The target is a PsbP C-terminal domain-containing protein from Paenibacillus, with the sequence: MKKSIVLILSLCLLLTACGSKEKDKEKTAEESKTTVTQEAPKETTKETPKETSKDDASKDAAKPSDDLKTKKAEAEGFSFEYPESWQAYDLSELNQPMIKAAYADPAPKVAFADNVNVTSAPGNSGVTAKAIADLTVTQYESGALGDAMKDFKKISYDDKDKNSGVLIGEYTQGQSGIKVVLTQYIITGSPNMYTLSISYTKESYDNGGKEMAQKMLDSFTVNKK

The starting binder is a 63-residue miniprotein: VRLRLRIDPDELTPAQRRFYRFFGPYPFLIAKWPGAVDGMTDDDIAAALAAERAEEEEERRRR

Co-folded model of the target and the binder:
């Protein structure tokens, strides 16, 4: 049964091909408050509209995503929550045993699917999460990853203690030109280290994905009993 | 060996290359690091990275 892999590939190709079909410009979906656009302030200006009334748009709290619903992934050594609408990515063909879980949006609107994965590797009790993050950033900035990751820029690293921290950066996926925000929760230790890696397009990240990413980070538990 | 690794996408299988492109390169980097940092402390890693950066800067000046 190989559906998810095919979906991801097809959707990527499709988006690059049809971008302007304008499918339905119902952009604001008529949600109850046409966000955006604070427009309310009619201001009154004595003229008519600068804003036109229709207020737009622009209420950003317009929609907390109803897709903050999650499902739980449980595995030996860790658990985490992920968006209910994402599908498991089939790992059986990869022959990469350090990849322990992966989930992705099966219906991306651009040529990149928002996704999460967990990796595990043998740990080193003398190495902090910051050291692993610094090594990781050095590799991402090296230019040796080619079109997979261009123009990487670290946004932040915040540790909770010497063995756990969250690295956030952004890069351009070279083949598509899409900007991606990468969030990695690194937990070092022994016998294993674990990393939860969350990737959102910048557009998705800025429109609900940051909040979902935080929910996934908050749910990530290692060495659970 | 050096801590900064190269990953050549042409050496990946098609399934690995698809994962590499969409989920990113980290799983393929972390697969190689445990042996490279075995026995090292944070200070050892920082020093090795600083040395690699210095060598790379020197190579760039010679270009």
């Amino acid at each position: 049964m190989k559906k998810s892999i095919v979906l991801i590939l097809s959707l990527c190709l499709l988006l690059t091909a049809c971008g302007s079909k304008e499918k339905d410009k119902e952009k604001t979906a008529e949600e109850s408050k046409t966000t955006v656009t604070q427009e309310a302030p009619k201001e009154t200006t004595k003229e008519t509209p600068k804003e036109t009334s229709k207020d737009d748009a622009s209420k950003d709290a317009a929609k907390p995503s109803d897709d903050l619903k999650t499902k739980k992934a449980e595995a030996e050594g860790f658990s985490f929550e992920y968006p209910e609408s994402w599908q498991a990515y089939d790992l059986s063909e990869l022959n990469q045993p350090m990849i322990k879980a992966a989930y992705a949006d099966p219906a991306p609107k651009v040529a990149f699917a928002d996704n999460v994965n967990v990796t595990s590797a043998p740990g080193n009790s003398g190495v902090t999460a910051k050291a692993i993050a610094d090594l990781t950033v050095t590799q991402y900035e090296s230019g040796a990853l080619g079109d997979a990751m261009k123009d990487f820029k670290k946004i932040s690293y915040d540790d909770k203690d010497k063995n756990s921290g969250v690295l956030i950066g952004e890069y351009t996926q070279g083949q598509s030109g899409i900007k991606v925000v990468l969030t990695q929760y690194i937990i070092t230790g022994s016998p294993n280290m674990y990393t939860l890696s969350i990737s959102y397009t910048k557009e998705s990240y800025d429109n609900g994905g940051k909040e979902m990413a935080q929910k996934m980070l908050d749910s990530f538990t290692v060495n659970k009993k | 060996v050096r801590l900064r690794l190269r990953i050549d996408p042409d050496e990946l299988t098609p399934a690995q290359r698809r994962f590499y492109r969409f989920f990113g390169p980290y799983p393929f980097l972390i697969a190689k690091w445990p042996g490279a940092v075995d026995g090292m402390t944070d200070d050892d890693i920082a020093a090795a990275l600083a040395a690699e950066r210095a060598e790379e800067e020197e190579e760039r000046r010679r270009r």

The site on the target spans strands bearing Asn115, Thr119, Met193 and Thr195, a helix bearing Leu135 and Gln139, and surrounding loops. The structures and binding effects described here are computed estimates that await experimental confirmation.

With p.Tyr20Met, p.Phe23Glu and p.Leu49Gln, the interface is predicted to be far less stable than in the starting design. Originally, Tyr20 hydrogen-bonds to the backbone of target Leu145, Phe23 rests against target Tyr89 and Ala102, and Leu49 meets target Leu135. The variant cannot be placed reliably. Polar groups at nonpolar contacts may be costly, but the individual effects are unresolved.

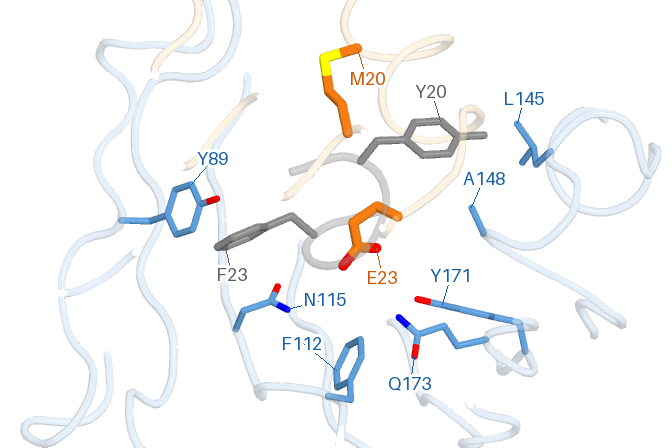
Mutations p.Phe23Glu and p.Tyr20Met, overlaid on the earlier pose near target Tyr89, Asn115 and Leu145, with old side chains gray, new ones orange and target residues blue. Here and below, any dashes link polar atoms that lie close in one sampled model; the discussion ignores those that don't recur across predictions.

The p.Arg4Leu, p.Asp38Gln variant is a stronger predicted binder than the starting design, and both mutations are retained. In the binder's opening loop, Leu4 keeps arginine's contact with target Thr138 and adds Gln139, plausibly because a compact nonpolar group fits against this helix. Loop residue 38 still only grazes the target, while binder Arg53 gains contact with Thr138. Neither mutation can be credited alone.

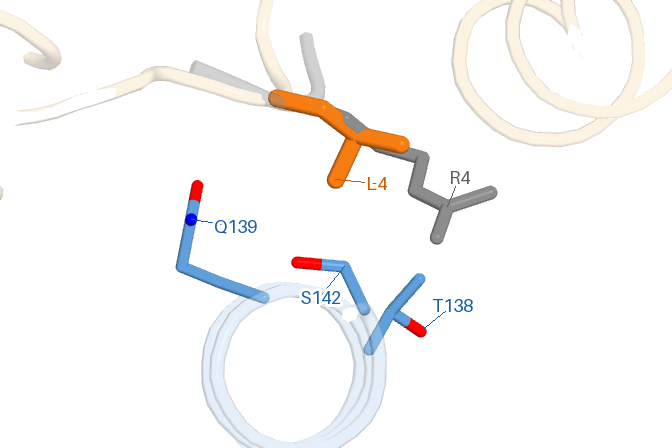
Mutation p.Arg4Leu beside target Thr138, Gln139 and Ser142.

When p.Phe22Val, p.Ile45Leu and p.Glu56Thr are added, predicted binding goes up, and all three are carried forward. Val22, in the first helix, preserves a backbone hydrogen bond to target Asn115 that needs no aromatic ring. In the third helix, residue 45 moves from target Val127 to Ala131 and Leu135, which may suit leucine's shape. Binder Asp42 gains a backbone hydrogen bond with target Gly126, and residue 56 makes no lasting contact in either form.

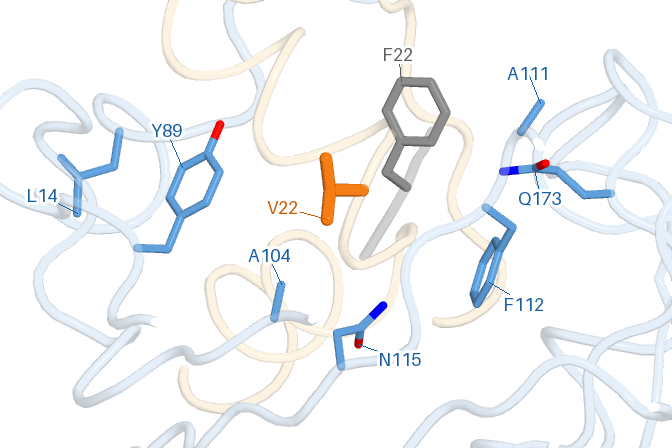
Mutation p.Phe22Val near target Tyr89, Phe112 and Asn115.

Introducing p.Pro27Tyr pushes predicted binding sharply downward from the best design so far. Pro27, in the second helix, packs against target Ile99 and Thr119, whereas tyrosine hydrogen-bonds to target Asn115. The binder shifts, and its Tyr26 loses target Thr136 and Gln184. The large ring probably cannot fit where proline sits, and the new bond does not compensate.

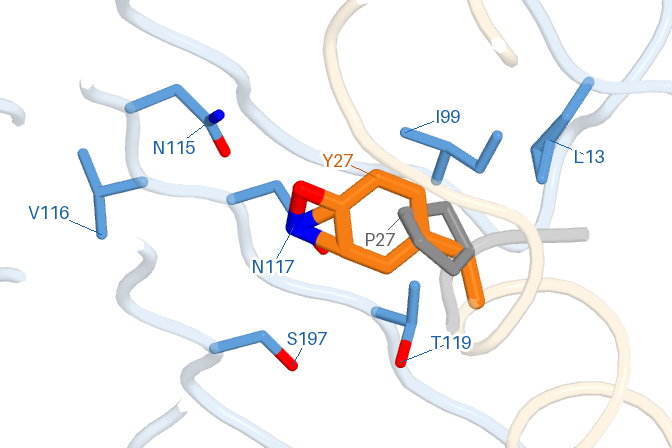
Mutation p.Pro27Tyr among target Ile99, Asn115 and Thr119.

For binding to the target, p.Pro34Ala is predicted to be beneficial, and it joins the best design so far. Proline packs against target Ala121 and Pro122, which alanine only brushes, but binder Gln38 gains a hydrogen bond to the backbone of target Gly123. Other contacts are lost, so the interface alone does not explain the gain. Alanine may simply suit this part of the second helix better.

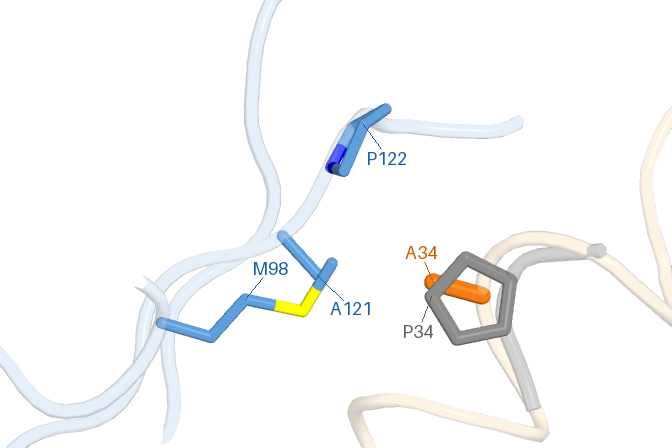
Mutation p.Pro34Ala beside target Met98, Ala121 and Pro122.

The modelled interface after p.Gln16Glu, p.Trp33Leu and p.Met40Leu is much less stable, and the design is discarded. In the first helix, Glu16 trades a hydrogen bond to the backbone of target Leu94 for one to target Gln96. Trp33 spans Leu135, Thr136 and Gln139 on the target helix, but leucine misses Thr136. Loop residue Leu40 gains a backbone bond to target Asn124, and the binder shifts. Losing the broad indole ring is one possible cause.

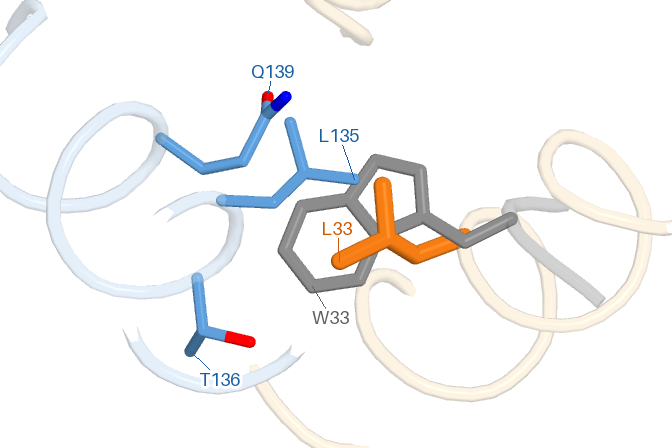
Mutation p.Trp33Leu against target Leu135, Thr136 and Gln139.

The p.Pro27Ala, p.Trp33Leu, p.Val37Ile variant is a far weaker predicted binder than the best design so far. Ala27 keeps target Ile99 but loses Thr119, and Leu33 again misses target Thr136. Ile37, in the second helix, retains its backbone bond to target Asn124 and adds packing on Ile132. That addition apparently cannot offset two smaller side chains along the same helix.

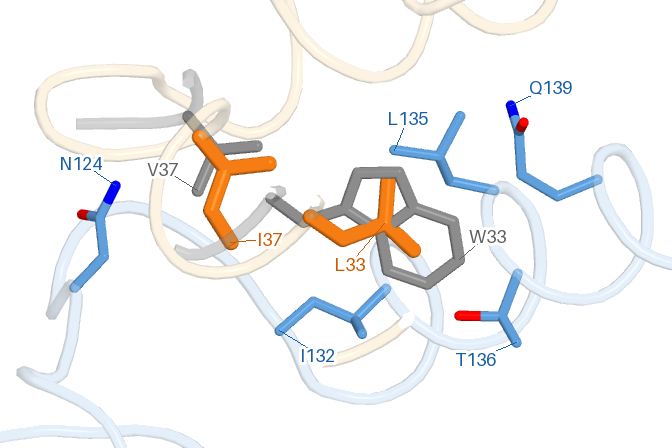
Mutations p.Trp33Leu and p.Val37Ile near target Asn124, Ile132 and Thr136.

With p.Tyr26His alone, predicted binding goes down. Tyr26, in the second helix, packs against target Thr136, Gln184 and Thr195 and hydrogen-bonds to Thr195. Histidine instead bonds to target Asn117 and lies against Tyr140 and Ser197. The shorter side chain seems unable to reproduce tyrosine's combination of reach and polar anchoring.

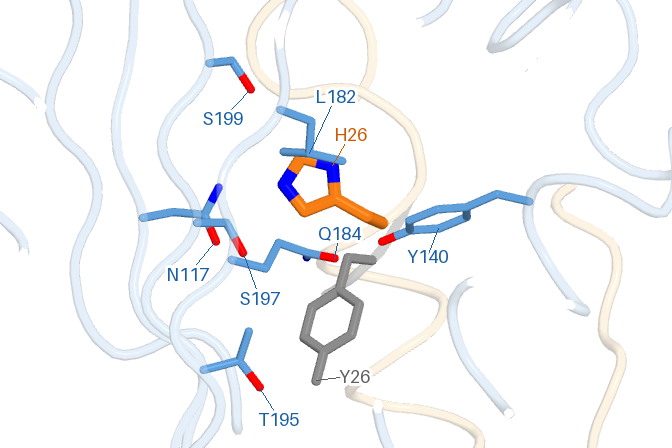
Mutation p.Tyr26His among target Asn117, Tyr140, Gln184 and Thr195.

Together, p.Leu5Ile, p.Ile30Arg and p.Met40Leu push predicted binding downward. Strand residue 5 keeps its backbone hydrogen bond to target Gln139, and residue 40 remains at the fringe. In the second helix, Arg30 retains isoleucine's contacts with target Thr119 and Met193 and adds Ala121. The contacts reveal no clear loss, although a charge now lies on a largely nonpolar patch.

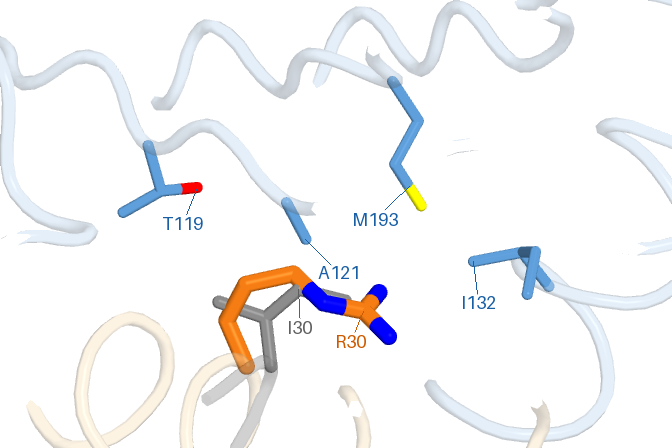
Mutation p.Ile30Arg near target Thr119, Ala121 and Met193.

The combination of p.Leu5Ile, p.Tyr26His and p.Ala31Ile is predicted to be detrimental to binding. Ile5 keeps its backbone bond, and His26 again exchanges target Thr195 for Asn117. In the second helix, Ile31 packs on target Gln96, Met98 and Ile99, where alanine only skims Met98. Binder Pro27 and Ile30, however, lose target Thr119 and Met193 respectively. The added packing does not rescue a design carrying His26.

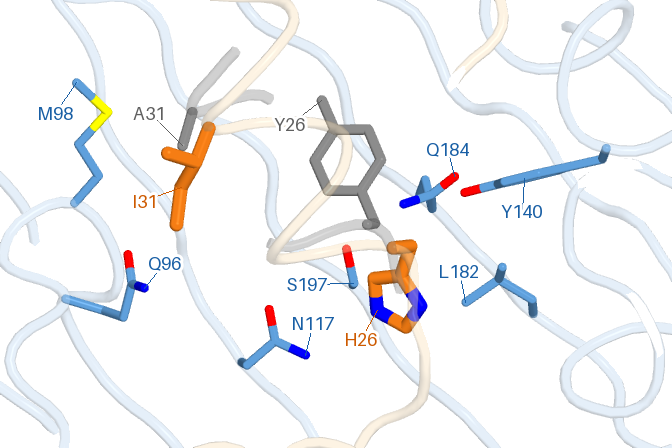
Mutations p.Tyr26His and p.Ala31Ile near target Gln96, Met98, Asn117 and Tyr140.

The interface after p.Ile30Arg alone is computed to be less stable than in the best design so far. Arginine again touches target Ala121 as well as Thr119 and Met193. It forms no salt bridge, so the penalty plausibly comes from partly burying an uncompensated charge. This mutation could therefore account for the decline when it accompanies p.Leu5Ile and p.Met40Leu.

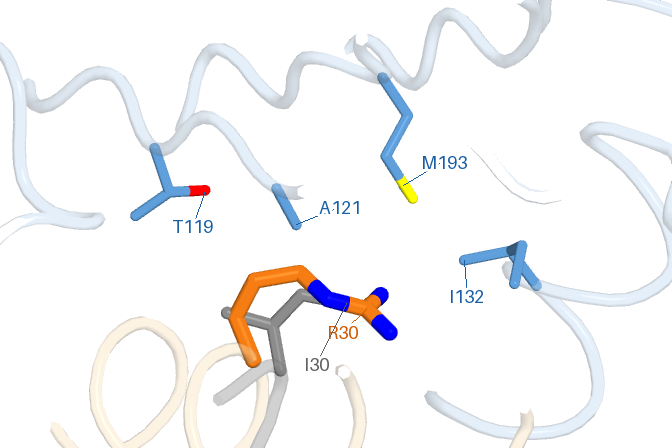
Mutation p.Ile30Arg beside target Thr119, Ile132 and Met193.

The p.Tyr26Leu, p.Trp33Ile variant is expected to bind more weakly than the best design so far. Leu26 cannot supply the hydrogen bond to target Thr195 and settles against Tyr140, Met149 and Leu182. Ile33 retains target Leu135 and Thr136 but loses Gln139, and the binder shifts. Hydrophobicity alone appears insufficient to replace this aromatic pair.

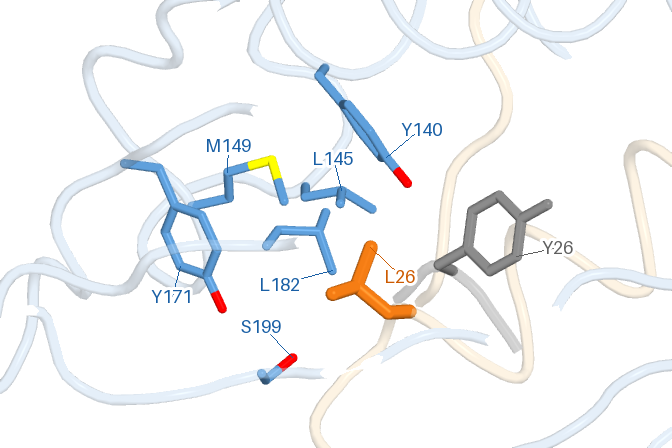
Mutation p.Tyr26Leu near target Tyr140, Met149 and Leu182, with the old binder overlaid on the new pose.

With p.Leu49Val, predicted binding falls. Valine still meets target Leu135 and Thr138, but binder Trp33 leaves target Thr136 and Gln139 for Ile132. The shorter, β-branched residue is less favorable in a helix and may alter how the binder's third helix sits, disturbing packing indirectly.

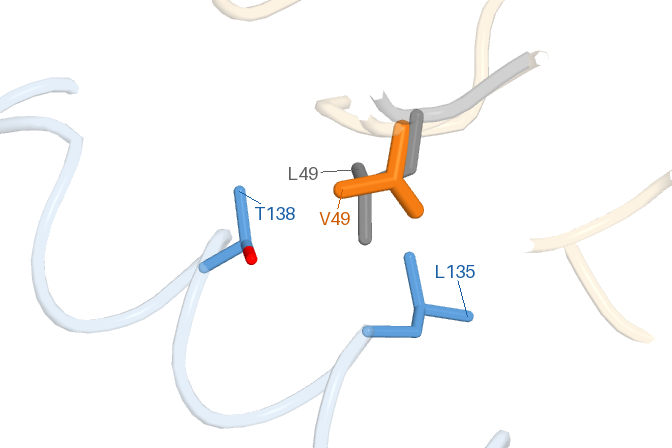
Mutation p.Leu49Val against target Leu135 and Thr138, with the old binder overlaid on the new pose.

Combining p.Tyr20Val, p.Ala34Thr and p.Asp42Leu drives predicted binding steeply downward. Val20 loses tyrosine's contact with target Ala148, Thr34 meets target Met98, and the binder shifts. Asp42, in the third helix, hydrogen-bonds to the backbone of target Gly126 and to both the backbone and side chain of Thr128. Leucine replaces this network with packing on target Val127 and Ile132. That exchange is a likely, though not isolated, contributor.

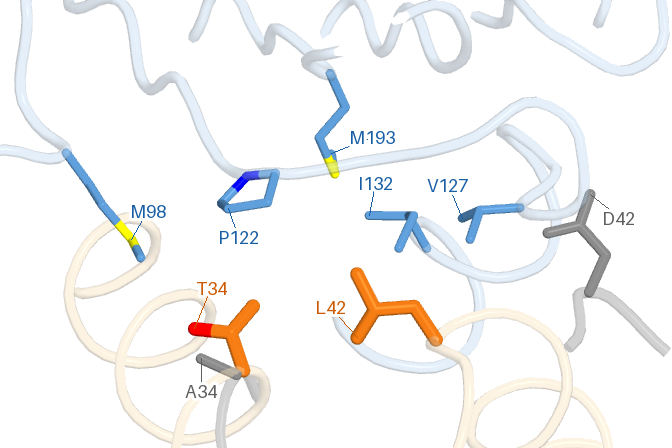
Mutations p.Asp42Leu and p.Ala34Thr near target Met98, Val127 and Ile132, with the old binder overlaid on the new pose.

For predicted binding, p.Arg60Ser is essentially neutral, and it is not retained. Arg60, near the end of the third helix, only skims target Ser142, and serine makes no persistent contact. Although binder Leu49 loses target Thr138, position 60 seems too peripheral to matter much.

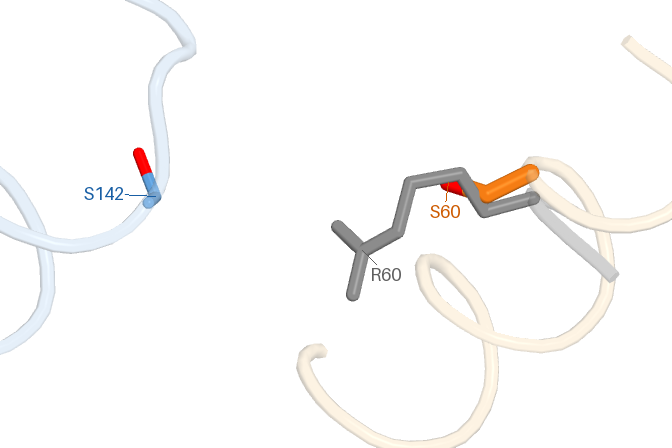
Mutation p.Arg60Ser near target Ser142.

The best design overall carries p.Arg4Leu, p.Phe22Val, p.Pro34Ala, p.Asp38Gln, p.Ile45Leu and p.Glu56Thr. It is predicted to bind far better than the starting design, through a confidently modelled interface. Its sequence is: VRLLLRIDPDELTPAQRRFYRVFGPYPFLIAKWAGAVQGMTDDDLAAALAAERAETEEERRRR

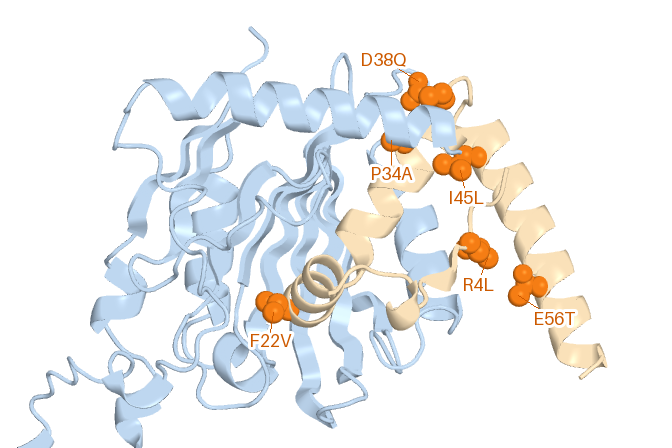
The final complex, with the target pale blue, the binder pale orange and side chains that differ from the start as orange spheres.

Against this target, the predictions favor a second helix with Tyr26 bonded to target Thr195, compact Pro27 against target Ile99 and Thr119, and nonpolar Ile30 on target Met193. The target helix around Leu135 appears to suit the binder's broad Trp33 and leucines at positions 4, 45 and 49. Binder Phe19 and Phe23 cover target Tyr89 and Ala102, Tyr20 meets target Ala148, and Asp42 provides a polar anchor at target Thr128. Of all these, only positions 26, 27, 30 and 49 are tested singly, and Phe19 is never varied. Position 34 favors alanine over proline, while positions 22, 56 and 60 tolerate smaller residues. The predictions argue against bulk at position 27, a positive charge at 30, shorter side chains at 26 and 49, and probably smaller ones at 33, even where the substitution creates new contacts.